User: The target is the putative septation protein SpoVG from Borreliella burgdorferi.

Target sequence: MDITDIRIKKVDSKNSGSKLLAYVAVTFDNCLVLHNIRVIKGQKGVFIAMPNRRTRVGEYKDIVHPISQDFRKALQTSIFKEYIRENPADLELELDF

Starting nanobody: EVQLVESGGGLVQPGGSLTLSCAASGFNPDYGQMAWYRQAPGKKRELVAFIDDEGYTYYMDSVKGRFTISRDNAKNSVYLQMNSLRAEDTAVYYCAAVDLVNLRASWGQGTLVTVSS

The two are predicted to dock like this:
């Protein structure tokens, strides 16, 4: 299953100090689009979060997720590369140790 | 693990040229980006240019048309050709290698570029 397109919508975070950096849509095999992937800056670095829904007990559950680590890494790497190409200034923020 | 060694800095006249080199070890160029940053005294470190594993390049606005980043994967090295140098380009220049899997960077020690009459 191949990633064939990535679209990134950067989030303007001036209103909350939010850790959310962007929304992402990924197209697989030119035939399936997965919307609402999020790029999030956490305490341990930047990661992607899959689309989710809130349950009746107030928990959040992913509605879709990679089931292999190799695919999860490939998905994450592809999204991060495209994010940095579109947002070069954020390279300084994401690499600050 | 990853080690980066910059070279090529020095004193140069305005309008002159320098080539910076950065040799990397312990870094797989097929899976990462290499970048040049600079820091002038009393100023924040800023991204100058980067080149990714597919050859895509980025340049900050003030150096476009004057600086060229390139890489030689066989030597695991990145270069910054700096032309038409100005006093405002005076800074310590740092090489960085970015691991796109983990979004981690390794930094060199820096090489000083001074542009002065």
């Amino acid at each position: 299953m191949d990633i064939t397109d990535i679209r990134i919508k950067k989030v303007d975070s001036k209103n909350s100090g939010s850790k959310l950096l962007a929304y992402v849509a990924v197209t697989f095999d030119n035939c399936l689009v997965l919307h609402n992937i999020r790029v999030i800056k956490g305490q341990k670095g930047v990661f992607i979060a899959m689309p989710n829904r809130r349950t009746r007990v107030g928990e959040y559950k992913d509605i879709v997720h990679p089931i292999s680590q190799d695919f999860r890494k490939a998905l994450q790497t592809s999204i991060f590369k495209e994010y940095i190409r579109e947002n070069p200034a954020d390279l300084e923020l994401e690499l600050d140790f | 693990e990853v080690q980066l060694v910059e070279s090529g800095g020095g004193l140069v006249q305005p309008g002159g040229s320098l080539t910076l080199s950065c040799a990397a070890s312990g870094f797989n160029p097929d899976y990462g980006q290499m970048a040049w940053y600079r820091q002038a005294p009393g100023k924040k470190r800023e991204l100058v240019a980067f080149i990714d594993d597919e050859g895509y390049t980025y340049y900050m606005d003030s150096v476009k048309g004057r600086f060229t980043i390139s890489r030689d994967n066989a030597k695991n090295s990145v270069y910054l050709q700096m032309n038409s140098l100005r006093a405002e380009d005076t800074a310590v220049y740092y090489c960085a290698a970015v691991d796109l899997v983990n979004l981690r960077a390794s930094w060199g020690q820096g090489t000083l570029v001074t542009v002065s009459s």

Model: All structures and outcomes here are predictions, untested by experiment.

User: The first step changes the binder's F to L at position 50, E to R at position 54, Y to G at position 56 and R to K at position 104. F50 touches target I84, P88 and L91, E54 pairs with K81 and R85, Y56 meets R85, and R104 has no steady partner. What happens?

Model: The set is predicted to be harmful, and no reliable pose emerges. Placing arginine near two positive target residues may cause repulsion.

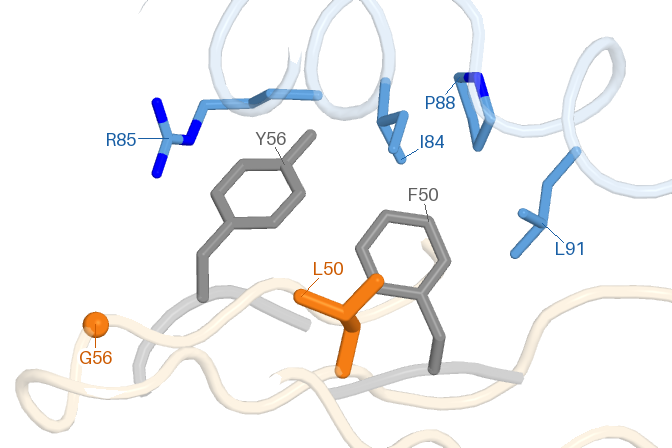
Positions 50 (F to L) and 56 (Y to G) near target I84, R85, P88 and L91, with old side chains gray, new ones orange and the target's blue. The close-ups each come from a single predicted structure, whose polar contacts are dashed; the text goes by what most predictions agree on, which may be fewer bonds.

User: Next come F to Y at position 50, V to T at position 98, L to V at position 100 and V to T at position 101. V98 touches target L95, L100 meets T77 and K81, and V101's backbone bonds to Q76.

Model: This comes out behind the starting design, still the reference. Its placement is uncertain, but added hydroxyls may be costly to bury.

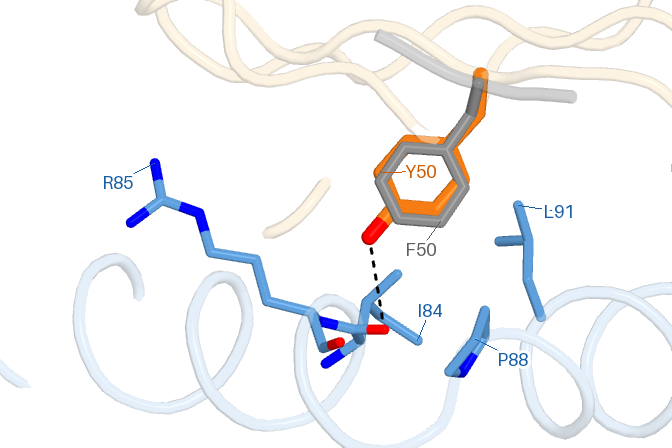
F to Y at position 50, beside target I84, P88 and L91.

User: What about D to K at position 52, Y to D at position 56, Y to F at position 58 and R to W at position 104? D52 forms a salt bridge with target R85, and Y58 rests on P88.

Model: The calculation disfavors them and settles on no pose. Lysine plausibly turns attraction to target R85 into repulsion.

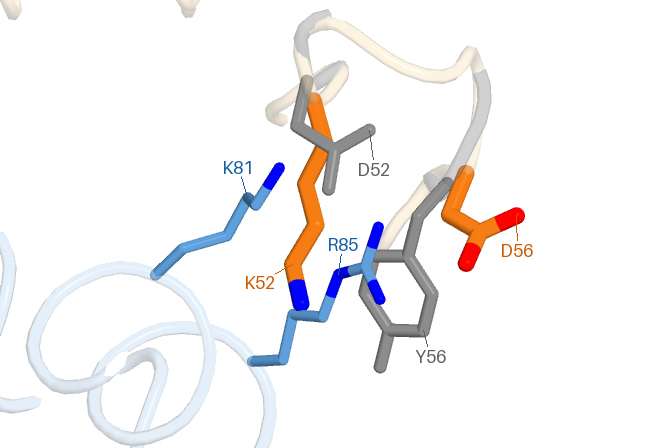
Positions 52 (D to K) and 56 (Y to D), overlaid on the reference pose near target K81 and R85.

User: And D to Y at position 52 with V to S at position 101, which contact target R85 and Q76 respectively?

Model: The pair is predicted to be harmful. Losing the salt bridge may matter, though there is no dependable structure to check.

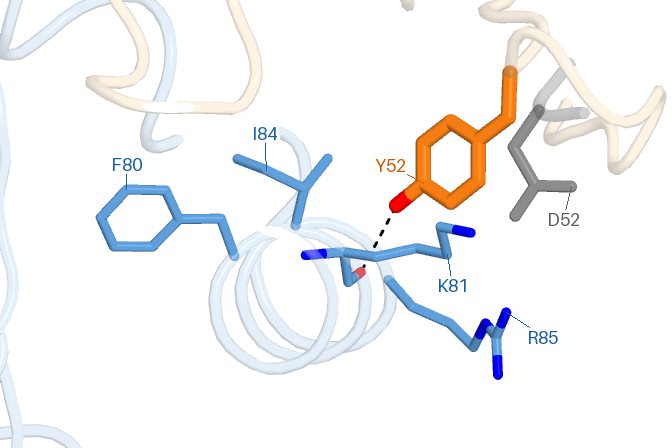
D to Y at position 52, near target K81, I84 and R85.

User: Consider E to K at position 54, Y to R at position 56, V to G at position 98 and L to W at position 100. The old residues cover target T77, K81, R85 and L95.

Model: It falls behind in the prediction, without a clear pose. Extra positive charge probably suits this basic helix poorly.

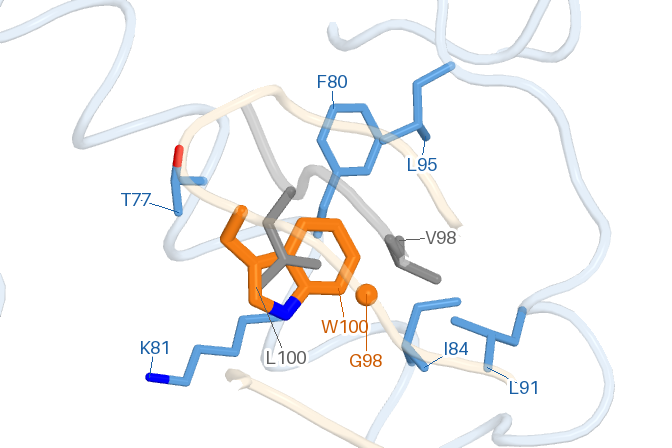
Positions 100 (L to W) and 98 (V to G), near target T77, K81 and L95.

User: Now take Y to M at position 58, L to V at position 103, R to E at position 104 and A to V at position 105. L103 lies against target V46 and F80, and A105 against L95.

Model: These are disfavored, and the docking is unresolved. Shorter valine might reach target V46 and F80 less well.

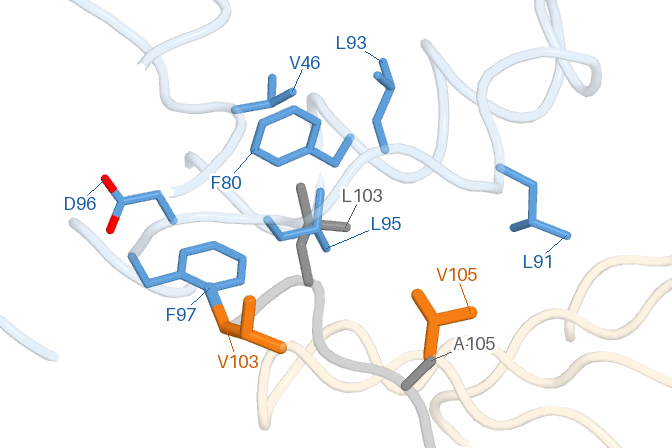
Positions 103 (L to V) and 105 (A to V), near target V46, F80 and L95.

User: What of D to F at position 52 and L to F at position 103, the partners of target R85 and of V46 and F80?

Model: This comes out far ahead in the prediction and becomes the reference. F52 lies against target K81, I84 and R85. F103 keeps the old contacts and adds target E94 and L95, while binder L47 loses L91. A ring covering isoleucine and the carbon stems of lysine and arginine may outweigh an exposed salt bridge, but neither substitution is tested alone.

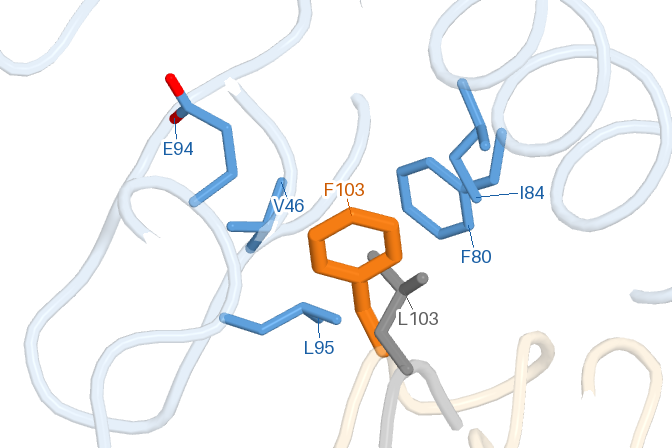
L to F at position 103, among target V46, F80, E94 and L95.

User: Next are F to V at position 52 and A to W at position 105. F52 covers target K81, I84 and R85, and A105 now touches F97.

Model: They are predicted to be very harmful, leaving no trustworthy pose. Valine may cover too little, or tryptophan may crowd the target's tail.

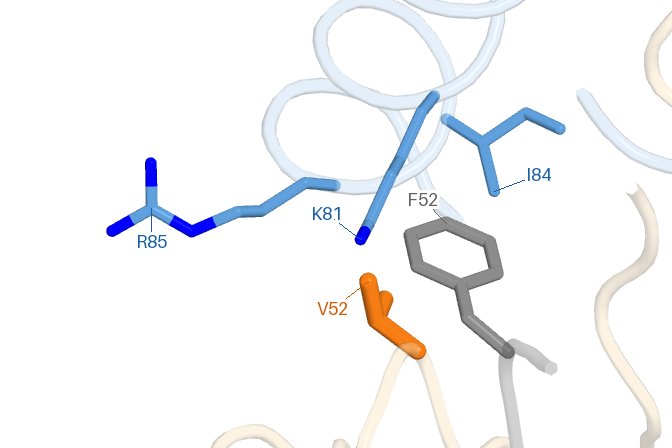
F to V at position 52, facing target K81, I84 and R85.

User: Suppose A to W at position 105 comes with F to L at position 50, F to N at position 52 and Y to V at position 56? Those rings span target K81, I84, R85 and P88.

Model: The calculation strongly disfavors this and cannot place it reliably. Removing three rings probably sacrifices much of the packing.

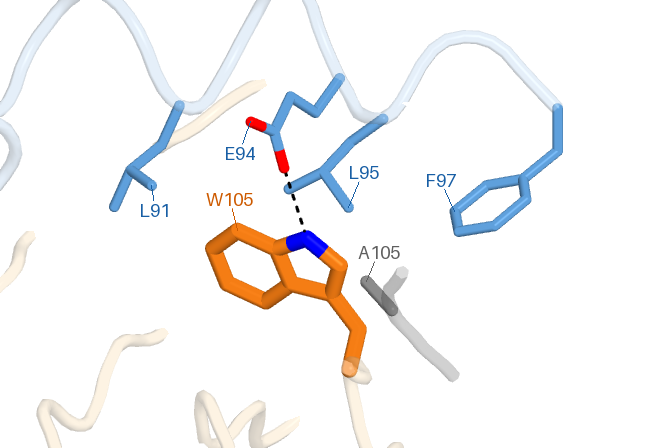
A to W at position 105, near target L91, L95 and F97.

User: How about F to W at position 50 and R to Y at position 104? F50 touches target I84 and P88, while R104 lacks a steady contact.

Model: That lands far behind in the prediction. W50 meets target I84, L91 and F97 but leaves P88, and Y104 only grazes F97. The binder shifts, with its Q33 losing target I84 and its L100 losing T77, so the larger ring may not fit the original arrangement.

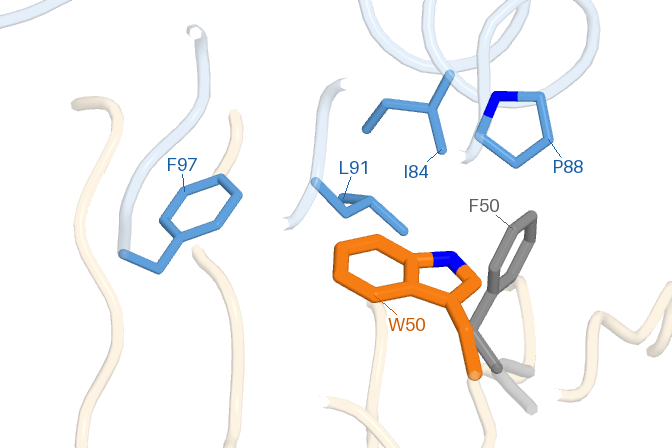
F to W at position 50, among target I84, P88, L91 and F97.

User: And D to V at position 53 with Y to D at position 56? D53 pairs with target K81, and Y56 leans on R85.

Model: Both together are strongly disfavored, with no clear pose. Giving up a salt bridge and ring packing at once is the likely cost.

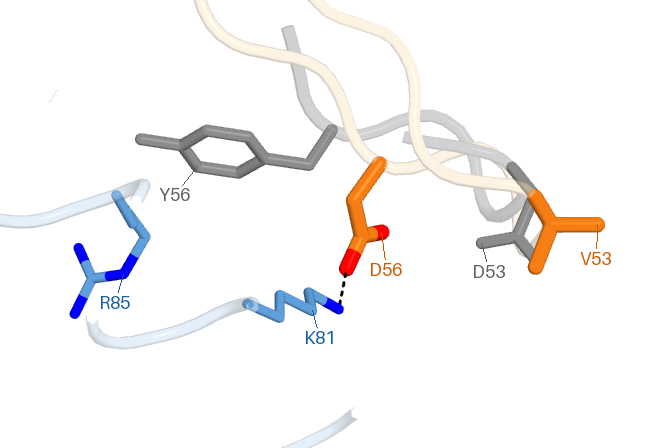
Positions 56 (Y to D) and 53 (D to V), near target K81 and R85.

User: What follows from F to W at position 52 and Y to M at position 58, which between them touch target K81, I84, R85 and P88?

Model: The step is predicted to be very harmful. The geometry is uncertain, but tryptophan may be too bulky for this site.

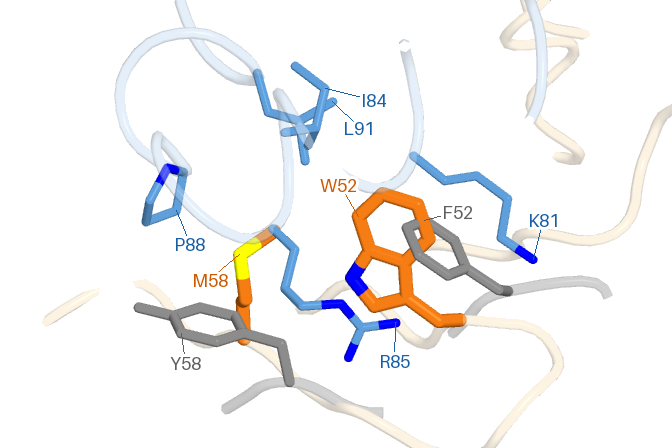
Positions 52 (F to W) and 58 (Y to M), near target I84, R85 and P88.

User: Now come Q to L at position 33, Y to N at position 58, V to I at position 98 and F to L at position 103. Q33 touches target I84, Y58 meets P88, V98 meets L95, and F103 spans V46, F80, E94 and L95.

Model: The calculation strongly favors this set, making it the reference. L33 brushes target I84 and L91, N58 keeps P88, I98 reaches L91 and F97, and L103 contacts V46, F80 and F97. Binder Y31 gains target K73, and binder L47 trades P88 for L91 and a backbone hydrogen bond to E92. A better hydrophobic fit around the target's tail may explain it, though no single substitution can take the credit.

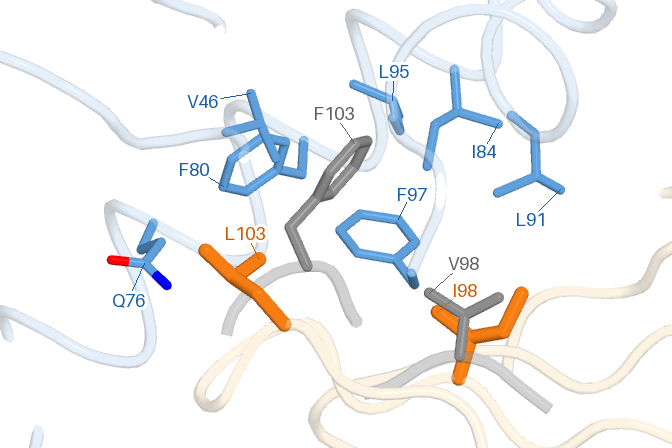
Positions 103 (F to L) and 98 (V to I), among target V46, F80, L91 and F97.

User: What about F to T at position 50 and N to L at position 58? Both touch target P88, and F50 also meets I84 and L91.

Model: They come out behind in the prediction. L58 spreads over target I84, R85 and P88, but T50 holds no steady contact. Leucine apparently cannot make up for the missing ring.

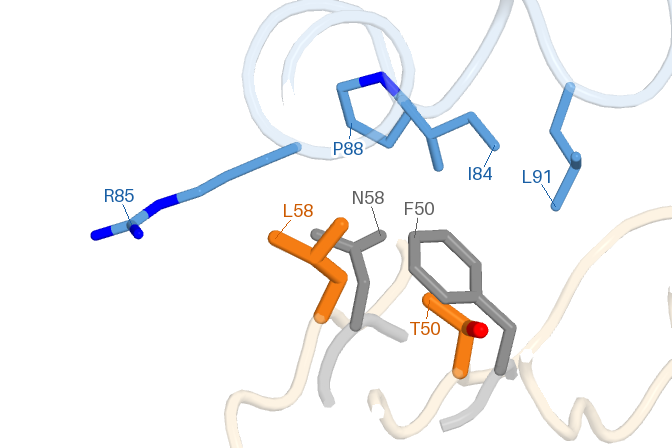
Positions 58 (N to L) and 50 (F to T), near target I84, R85, P88 and L91.

User: Consider F to D at position 52, D to N at position 53, E to D at position 54 and N to Y at position 58. The old residues engage target K81, I84, R85 and P88.

Model: This is predicted to be harmful. D52 pairs with target R85 but leaves I84, N53 hydrogen-bonds to K81, D54 keeps both salt bridges, and Y58 rests on P88. Polar contacts seem not to replace the packing of F52.

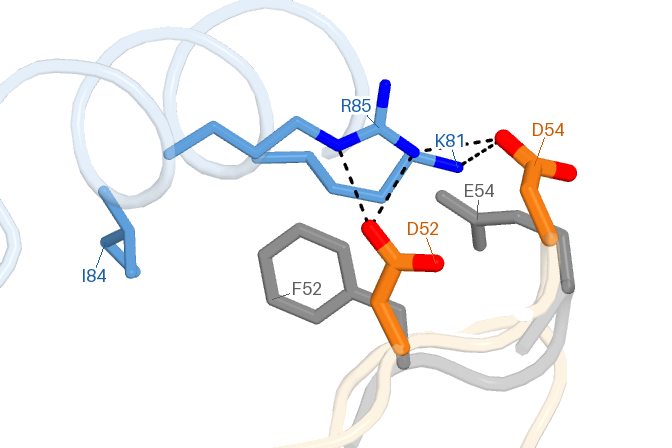
Positions 52 (F to D) and 54 (E to D), facing target K81, I84 and R85.

User: And L to F at position 33 with F to G at position 50? L33 skims target I84 and L91, both of which F50 contacts.

Model: The pair is heavily disfavored. F33 settles against those two residues, but G50 has no steady partner, and binder L47 loses its bond to target E92. A neighboring ring seemingly cannot stand in for F50.

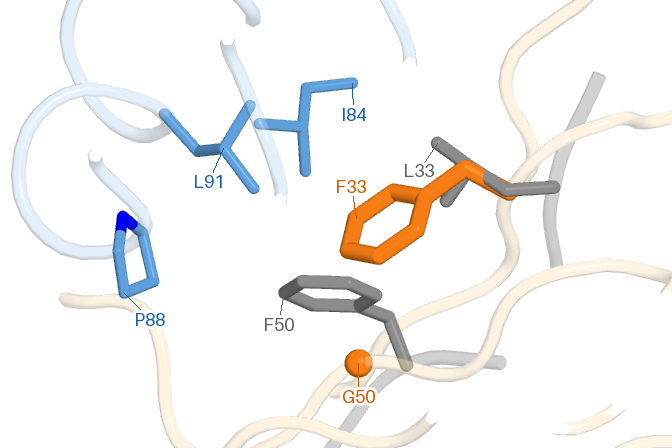
Positions 33 (L to F) and 50 (F to G), near target I84, P88 and L91.

User: Take F to D at position 52, Y to E at position 56, L to T at position 103 and A to M at position 105. The first two share target R85, and the others share F97.

Model: The prediction puts it far behind, and the binder shifts. D52 touches target K81, E56 has no steady contact, and M105 meets L91, E92 and D96. T103 keeps target V46 and F80 and bonds to the V46 backbone, but loses F97. Neither new acid pairs with R85, suggesting that opposite charge alone is insufficient.

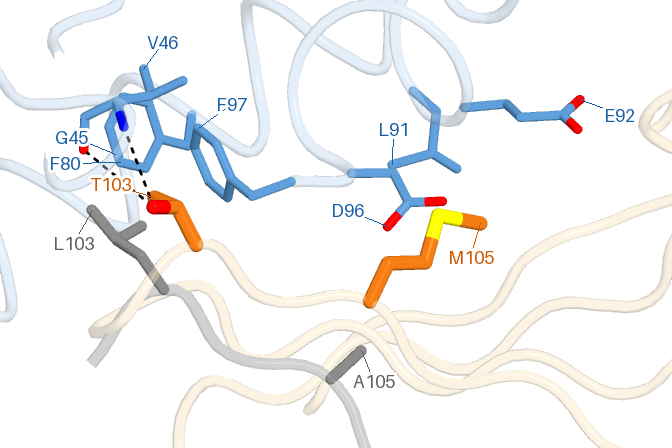
Positions 103 (L to T) and 105 (A to M), near target V46, F80, E92 and F97.

User: Which design is best overall, and what does this target want?

Model: The best is predicted to be far ahead of the start. It carries Q to L at position 33, D to F at position 52, Y to N at position 58 and V to I at position 98.

Its sequence: EVQLVESGGGLVQPGGSLTLSCAASGFNPDYGLMAWYRQAPGKKRELVAFIFDEGYTNYMDSVKGRFTISRDNAKNSVYLQMNSLRAEDTAVYYCAAIDLVNLRASWGQGTLVTVSS

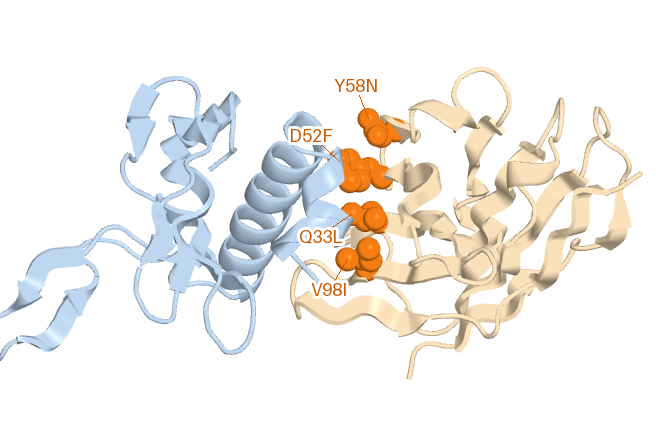
The final complex, with the target pale blue, the binder pale orange and side chains that differ from the start as orange spheres.

The predictions favor phenylalanine at binder positions 50 and 52, covering target K81, I84, R85, P88 and L91. Beside them, acids at 53 and 54 pair with the basic helix, and Y56 rests on target R85. Medium aliphatic side chains at 98, 100 and 103, with a small alanine at 105, fit the target surface formed by V46, F80, L91 and F97. Binder backbone hydrogen bonds to target Q76 and E92 complete the interface.

The calculation disfavors sets that put positive charge at 52, 54 or 56, remove the rings at 50, 52 or 56, or introduce tryptophan at 50, 52 or 105. Because every step combines substitutions, these preferences for individual positions remain inferences.